# Designing a minibinder against the transcriptional regulator TrmB

This site on TrmB, a sugar-specific transcriptional regulator from Desulfallaceae, posed a mixed chemical problem. Its helices set positive and negative charges close together, while a neighboring loop presented greasy, aromatic side chains. A 93-residue minibinder had to accommodate both. All structures and effects on binding described here came from computation, and none was tested by experiment.

Target sequence: MGGVRKYKEDYIPVSGKPNRSQKSSAKEAILKLLALKKHTETDIAEHFGLPGQLVNELIKDMEKTGRVSREKGTSYIILNNDVFWY

Starting binder: SRRELERTARRFRASGNPDLRALGRAASRFLRTGRTRPALDVLERFYEKLVARNPKTKGGLEEIRAARTASPSRARDVVSDNFFDIADAAFPH

Folding the sequences together gives this model.
């Protein structure tokens, strides 16, 4: 009960197709969550109250730019610590 | 939007990273001309470098290559979306 209430203020309301700003804000929130520990896409969707399809899209966007990766042999998403643009 | 892309191009051009500066010049050129092919050329080169360092980033390269045979409207969306996606990664909040 307490854990579920703790995450209610992280809720990201999205109705219909999100605009660019909403996508960027959601990506940043997801990265902050992953900085604490790895999560599955289902975990991320439940945490923020986002559609699973949108979470999948956002993870793919961040994977293509190297911000996250998929842990081998699991469904976990992990934050990449290596900022290889510098 | 156009205003958002203008801000994004300025952030790229102000970067100390020459690869990000090249993206900034390409974004500005895209805003000025509307031509997708030069922007796709720069984006493809950028993603080729990313993939060389991390093969798991190949999805971006594949998307850029597919955009070359897409409709003009789809190609423009791919160009702008990829500038924004790279900026999100390069300039985190």

In the starting model, binder Leu20, Phe46, Leu50, Ile86 and Ala89 gathered around target Trp85. The binder's fifth helix also brought Asp81, Asp85 and Asp88 up to a basic patch formed by target Arg20, Lys27 and Lys64.

## 1. N54Y

In comparison to the starting design, the binder carrying N54Y showed essentially no change in predicted affinity. Asn54, in a binder loop, had only grazed target Gly66 and Asn80. The longer tyrosine lay against target Val83 and hydrogen-bonded to the backbone of target Phe84. However, binder Asn17 lost its hydrogen bond to the target Trp85 backbone, and binder Arg53 and Thr57 lost packing, which may have offset the gain. The change was not kept.

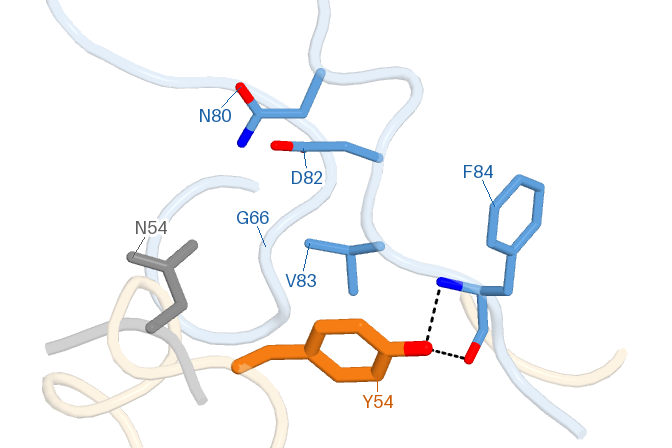
N54Y near target Val83 and Phe84, with the old side chain in gray, the new one in orange and target residues in blue. Each close-up shows one of several predicted models, with close polar atoms joined by dashes; the description keeps to bonds found in a majority of the models.

## 2. D88G

One would expect the D88G variant to bind more weakly than the running best. Binder Asp88, on the fifth helix, had formed a salt bridge with target Lys27 and a hydrogen bond with target Ser24. Glycine retained only the backbone hydrogen bond to target Arg67. The missing carboxylate probably explained the loss, though glycine also tends to loosen a helix. Asp88 stayed.

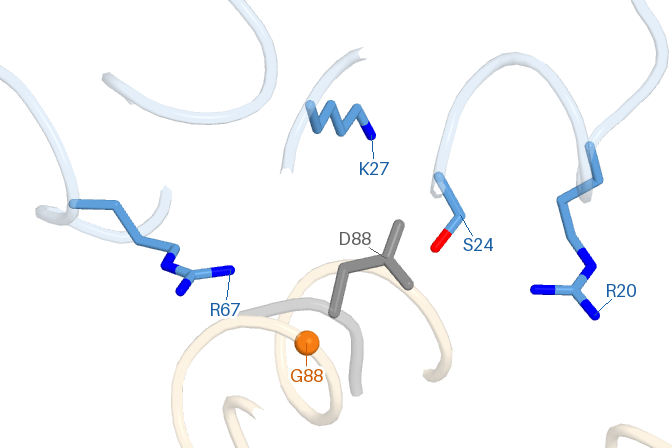
D88G with target Arg20, Ser24, Lys27 and Arg67.

## 3. K56E and T57W

Modeled binding after K56E and T57W was about unchanged. In this binder loop, position 56 stayed at the fringe of the interface with either charge, while Trp57 traded threonine's contact with target Lys64 for target Gly66 and Asn80. Binder Arg53 gained a salt bridge to target Asp82, but binder Asn17 lost its hydrogen bond. The contacts seemed to be redistributed without net benefit, and neither change was retained.

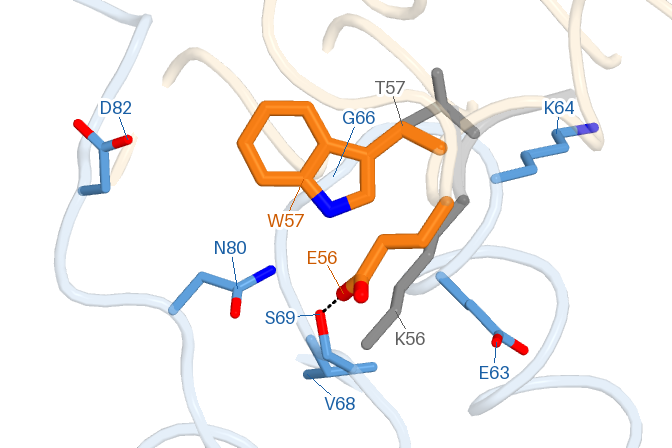
K56E and T57W with target Lys64, Gly66, Ser69 and Asn80.

## 4. D77E and D85N

The binder carrying D77E and D85N showed a predicted gain in affinity over the running best. Both positions lay on the fifth helix, but 77 made no lasting target contact with either side chain. Binder Asp85 had formed salt bridges with target Arg20, Lys27 and Lys64, while sitting uncomfortably close to target Asp61. Neutral Asn85 hydrogen-bonded to Lys27 and still rested against Asp61.

Relief of like-charge repulsion plausibly outweighed the lost salt bridges, although D85N was never tested alone. Elsewhere, binder Lys56 reached target Asn80, and binder Thr57 moved from target Lys64 to Thr65. This variant became the running best.

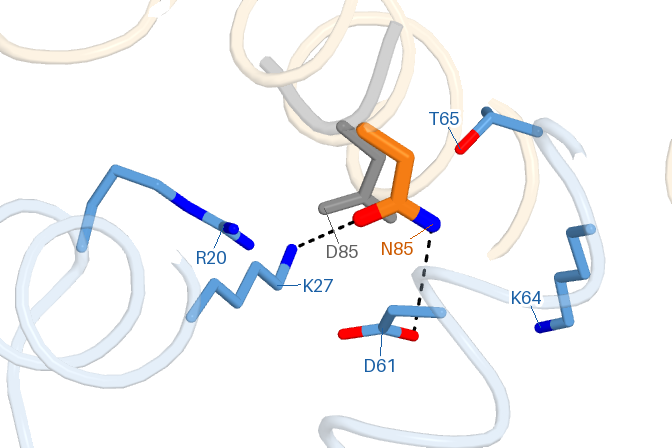
D85N among target Arg20, Lys27, Asp61 and Lys64.

## 5. A89V

The A89V variant was expected to bind more weakly than the running best. Ala89, on the binder's fifth helix, had nestled against target Arg67 and Trp85. Valine preserved those contacts and added target Thr65, so the contacts alone did not explain the loss. A β-branched side chain may have crowded this spot or suited the helix less well. Alanine was kept.

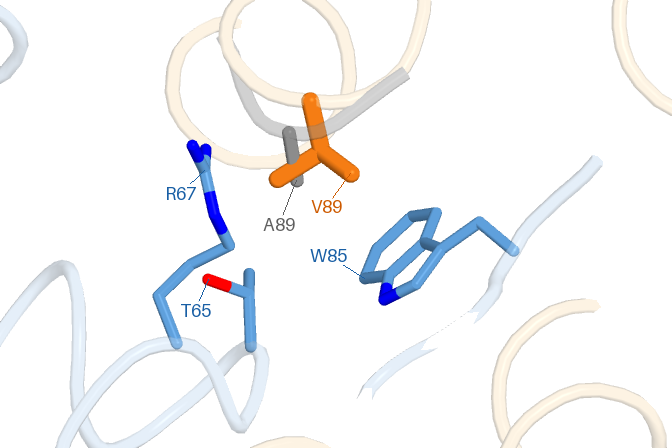
A89V beside target Thr65, Arg67 and Trp85.

## 6. N54Y

Predicted binding after N54Y, now made alongside Glu77 and Asn85, improved. Binder Asn54 had only brushed target Asp82 and Phe84. Tyr54 lay against both Val83 and Phe84 of the target and hydrogen-bonded to the Phe84 backbone, a natural role for an aromatic ring with a polar tip. Binder Asn85 also gained a hydrogen bond to the target Asp61 backbone, and binder Ala89 reached target Thr65.

Unlike in the first variant, no contacts were sacrificed elsewhere, which may explain the different outcome. Tyr54 joined the running best.

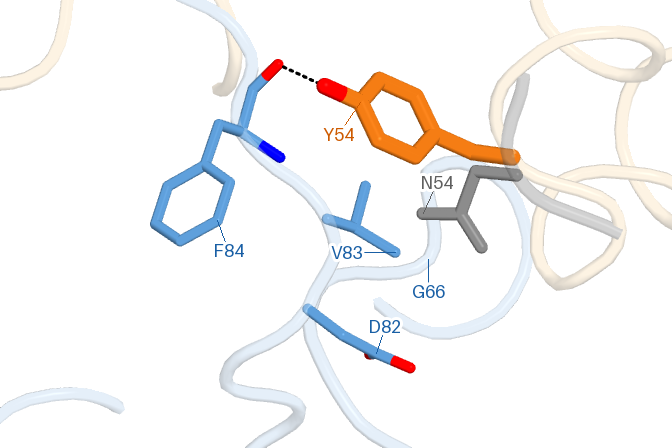
N54Y with target Gly66, Asp82, Val83 and Phe84.

## 7. L50I and T57V

Relative to the running best, the binder carrying L50I and T57V showed a large loss of predicted affinity. Ile50, on the third helix, still touched target Trp85, and Val57 still touched target Thr65. However, binder Asn85 lost its bond to the target Asp61 backbone, and binder Ala89 parted from Thr65. Altered branching at 50 or the missing hydroxyl at 57 could have disturbed the fit, but the contacts hardly accounted for so large a drop. Both were discarded.

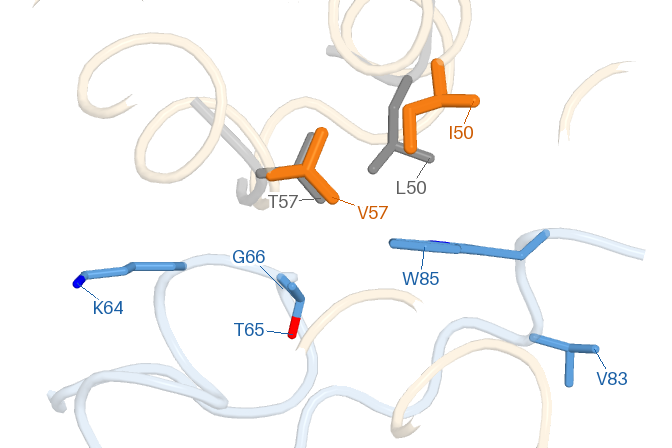
L50I and T57V with target Lys64, Thr65, Val83 and Trp85.

## 8. S28D, K58S and R68F

The models suggested that the variant with S28D, K58S and R68F would bind more weakly than the running best. None of these binder positions held a stable target contact before or after. Binder Leu20 gained contact with target Trp85, but binder Tyr54, Thr57 and Glu63 lost packing against target Phe84, Thr65 and Lys64, respectively. The effect was presumably indirect, and the set was not adopted.

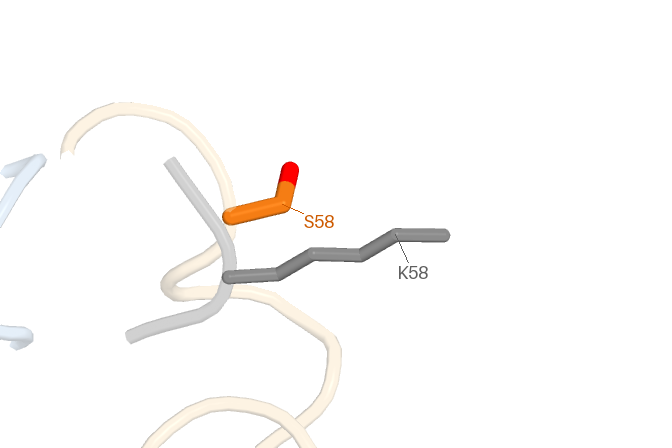
K58S, with no target residue close enough to be drawn.

## 9. S28D

Computed binding after S28D alone was about the same as for the running best. Neither serine nor aspartate at this position on the binder's second helix engaged the target. The added charge therefore seemed insufficient by itself to explain the previous variant's loss. Ser28 remained.

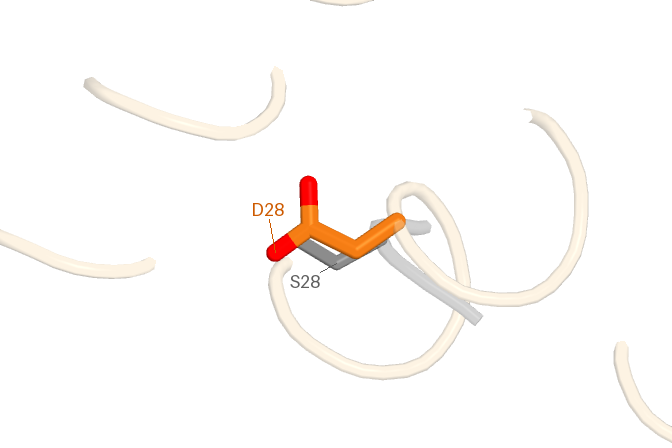
S28D, with no target residue near enough to appear.

## 10. G60D, D88K and H93K

The binder carrying G60D, D88K and H93K showed a steep fall in predicted affinity against the running best. It could not be placed reliably on the target, so its new contacts were unknown. Binder Gly60 and His93 had been marginal, near target Lys64 and Glu28, whereas binder Asp88 had formed salt bridges with target Arg20 and Lys27. A lysine facing those positive charges was the likeliest culprit, though it was not isolated. All were dropped.

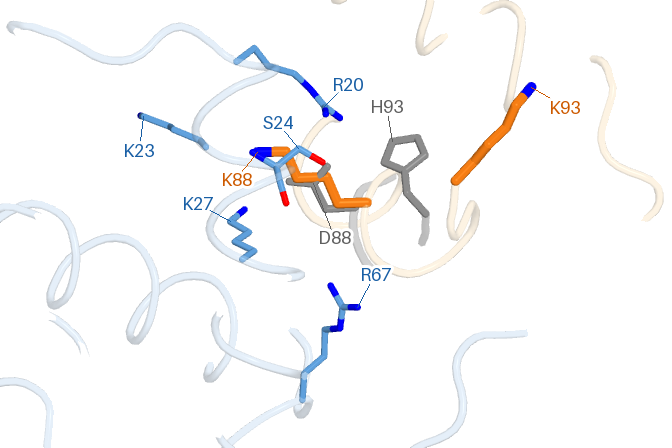
D88K and H93K, laid onto the earlier design's pose, with target Arg20, Ser24, Lys27 and Arg67.

## 11. F84W, A87L and A89V

One would expect the variant with F84W, A87L and A89V to bind far more weakly than the running best. With these larger residues on its fifth helix, the binder shifted on the target. Binder Trp84 still met target Arg20 but lacked the earlier backbone hydrogen bond, and binder Leu87 found no stable partner. Val89 left alanine's place by target Thr65, Arg67 and Trp85 for target Lys27 and Leu31, while binder Tyr54 lost its hold on target Val83 and Phe84. The combined bulk probably prevented the helix from seating as before, and the running best stood.

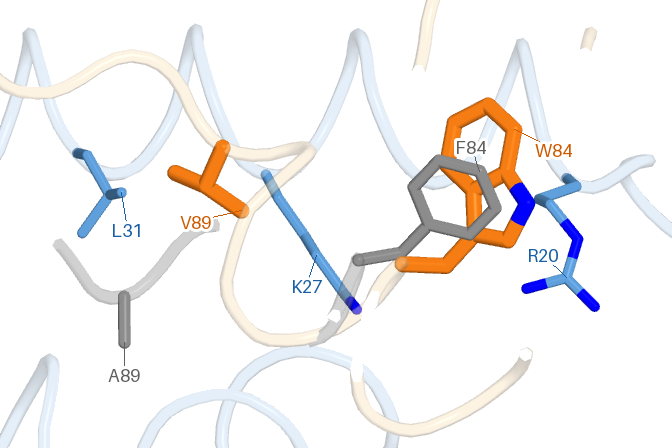
F84W and A89V near target Arg20, Lys27 and Leu31, with the old binder laid onto the new pose.

## 12. V42A

Predicted binding after V42A was reduced. Position 42, on the binder's third helix, had no persistent target contact as either residue, so the interface offered no explanation. The smaller side chain may have given less support to the helix carrying binder Phe46 and Leu50. The change was set aside.

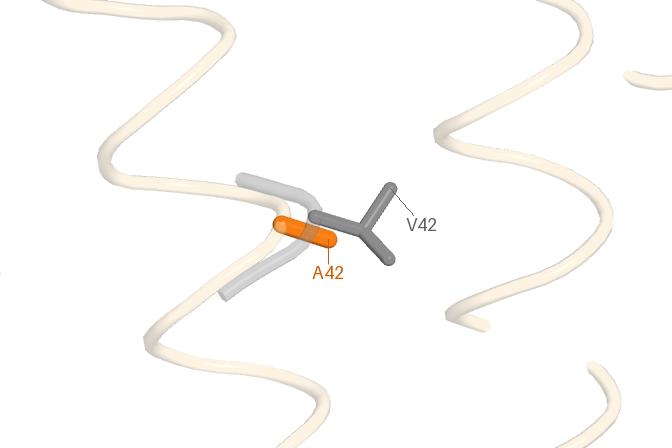
V42A, with no target residue within drawing range.

## 13. T8F, T57V and I86F

Compared with the running best, the binder carrying T8F, T57V and I86F lost a great deal of modeled affinity. Position 8, on the first helix, stayed peripheral, and Val57 moved from target Thr65 to Lys64. Binder Phe86 reached target Thr65 as well as Trp85, but the whole binder shifted. Its Phe46 left target Trp85, and its Tyr54 lost target Val83 and the backbone hydrogen bond. Crowding by Phe86 was plausible, although T57V had also appeared in variant 7 and remained a suspect. None was carried forward.

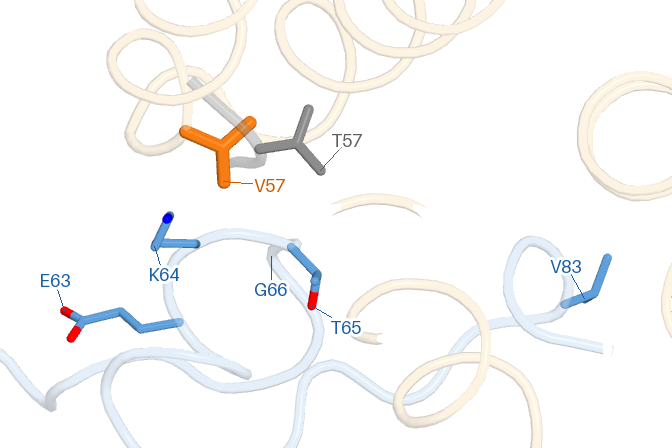
T57V with target Glu63, Lys64, Thr65 and Gly66.

## 14. F46W, I86E and A90S

The variant with F46W, I86E and A90S was predicted to bind much more weakly than the running best. Binder Phe46 and Ile86 had both pressed against target Trp85. Trp46 now only skimmed it, Glu86 merely grazed target Thr65, and Ser90 remained as marginal as alanine had been. Binder Asp88 also lost its backbone bond to target Arg67. A bulkier ring and a carboxylate probably spoiled the nonpolar cradle for the target's indole, and the changes were rejected.

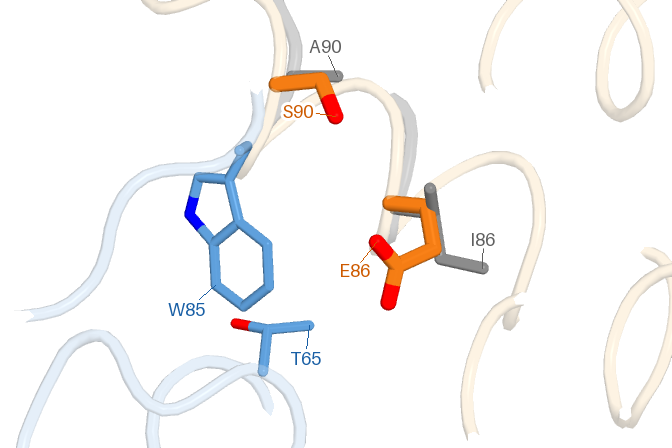
I86E and A90S beside target Thr65 and Trp85.

## 15. E4D and A90I

Modeled binding after E4D and A90I was reduced. Binder Asp4, on the first helix, kept glutamate's contact with target Arg20, and binder Ile90 made fuller contact with target Trp85 than alanine had. Yet the hydrogen bonds from binder Asn85 to target Asp61 and from binder Asp88 to target Arg67 disappeared. The larger residue may have nudged the fifth helix out of position, though E4D could also have contributed. Neither was kept.

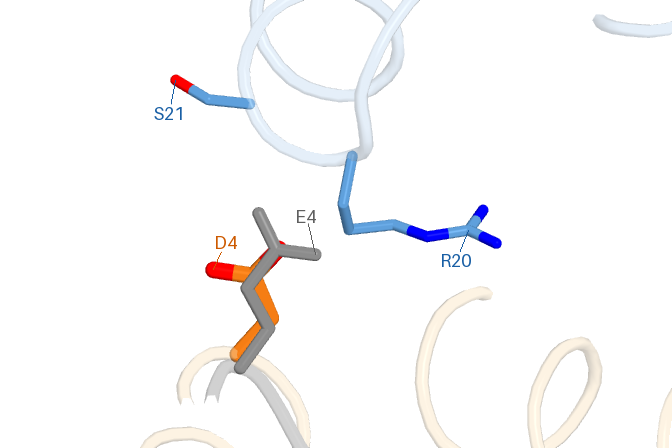
E4D near target Arg20 and Ser21.

## 16. V42A, K58S and R68F

In comparison to the running best, the binder carrying V42A, K58S and R68F showed a gain in predicted affinity. Ala42 and Phe68, like their predecessors, stayed clear of the target. In the binder loop, where Lys58 had made no stable contact, Ser58 formed backbone-to-backbone hydrogen bonds with target Glu63 and Lys64. Binder Tyr47 gained contact with target Lys64, binder Leu20 met target Trp85, and binder Thr57 moved from target Thr65 to Gly66.

V42A alone had fared worse, as had the other two with S28D, when Ser58 formed no such bonds. The benefit therefore seemed to belong to the combination, perhaps through a repositioned loop. All three were kept.

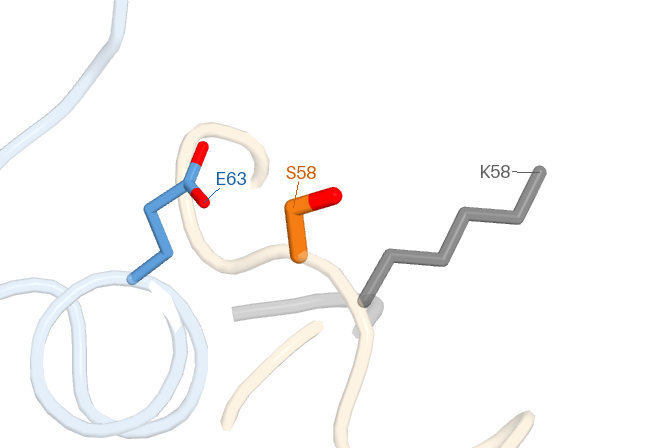
K58S beside target Glu63, with the old binder laid onto the new pose.

## What the target wants from a binder

Variant 16 was the best design overall, carrying V42A, N54Y, K58S, R68F, D77E and D85N. Its interface was modeled with confidence, and its predicted binding was far better than that of the starting design.

Final binder: SRRELERTARRFRASGNPDLRALGRAASRFLRTGRTRPALDALERFYEKLVARYPKTSGGLEEIRAAFTASPSRAREVVSDNFFNIADAAFPH

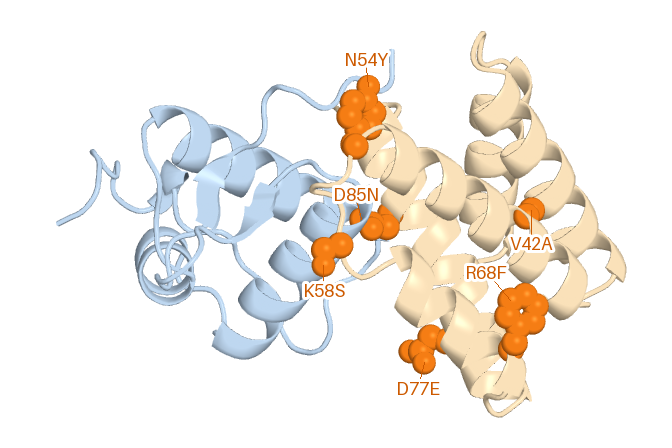
The final complex, with the target in pale blue, the binder in pale orange and side chains that differ from the start as orange spheres.

The predictions favored a snug, nonpolar cradle for target Trp85, made by binder Leu20, Phe46, Leu50, Ile86 and a small Ala89. They favored an acid at binder position 88, facing target Ser24 and Lys27, and a neutral amide at 85, where target Asp61 adjoined the basic patch. In the right surroundings, binder Tyr54 added contact with target Val83 and the Phe84 backbone, while binder Ser58 paired its backbone with target Glu63 and Lys64.

The models argued against removing or reversing the charge at binder position 88 and against valine at 89. Less conclusively, since these changes came in groups, they disfavored extra bulk or charge around target Trp85 and valine at binder position 57. Additional contacts did not always improve predicted binding, and a change's value could depend on the rest of the binder.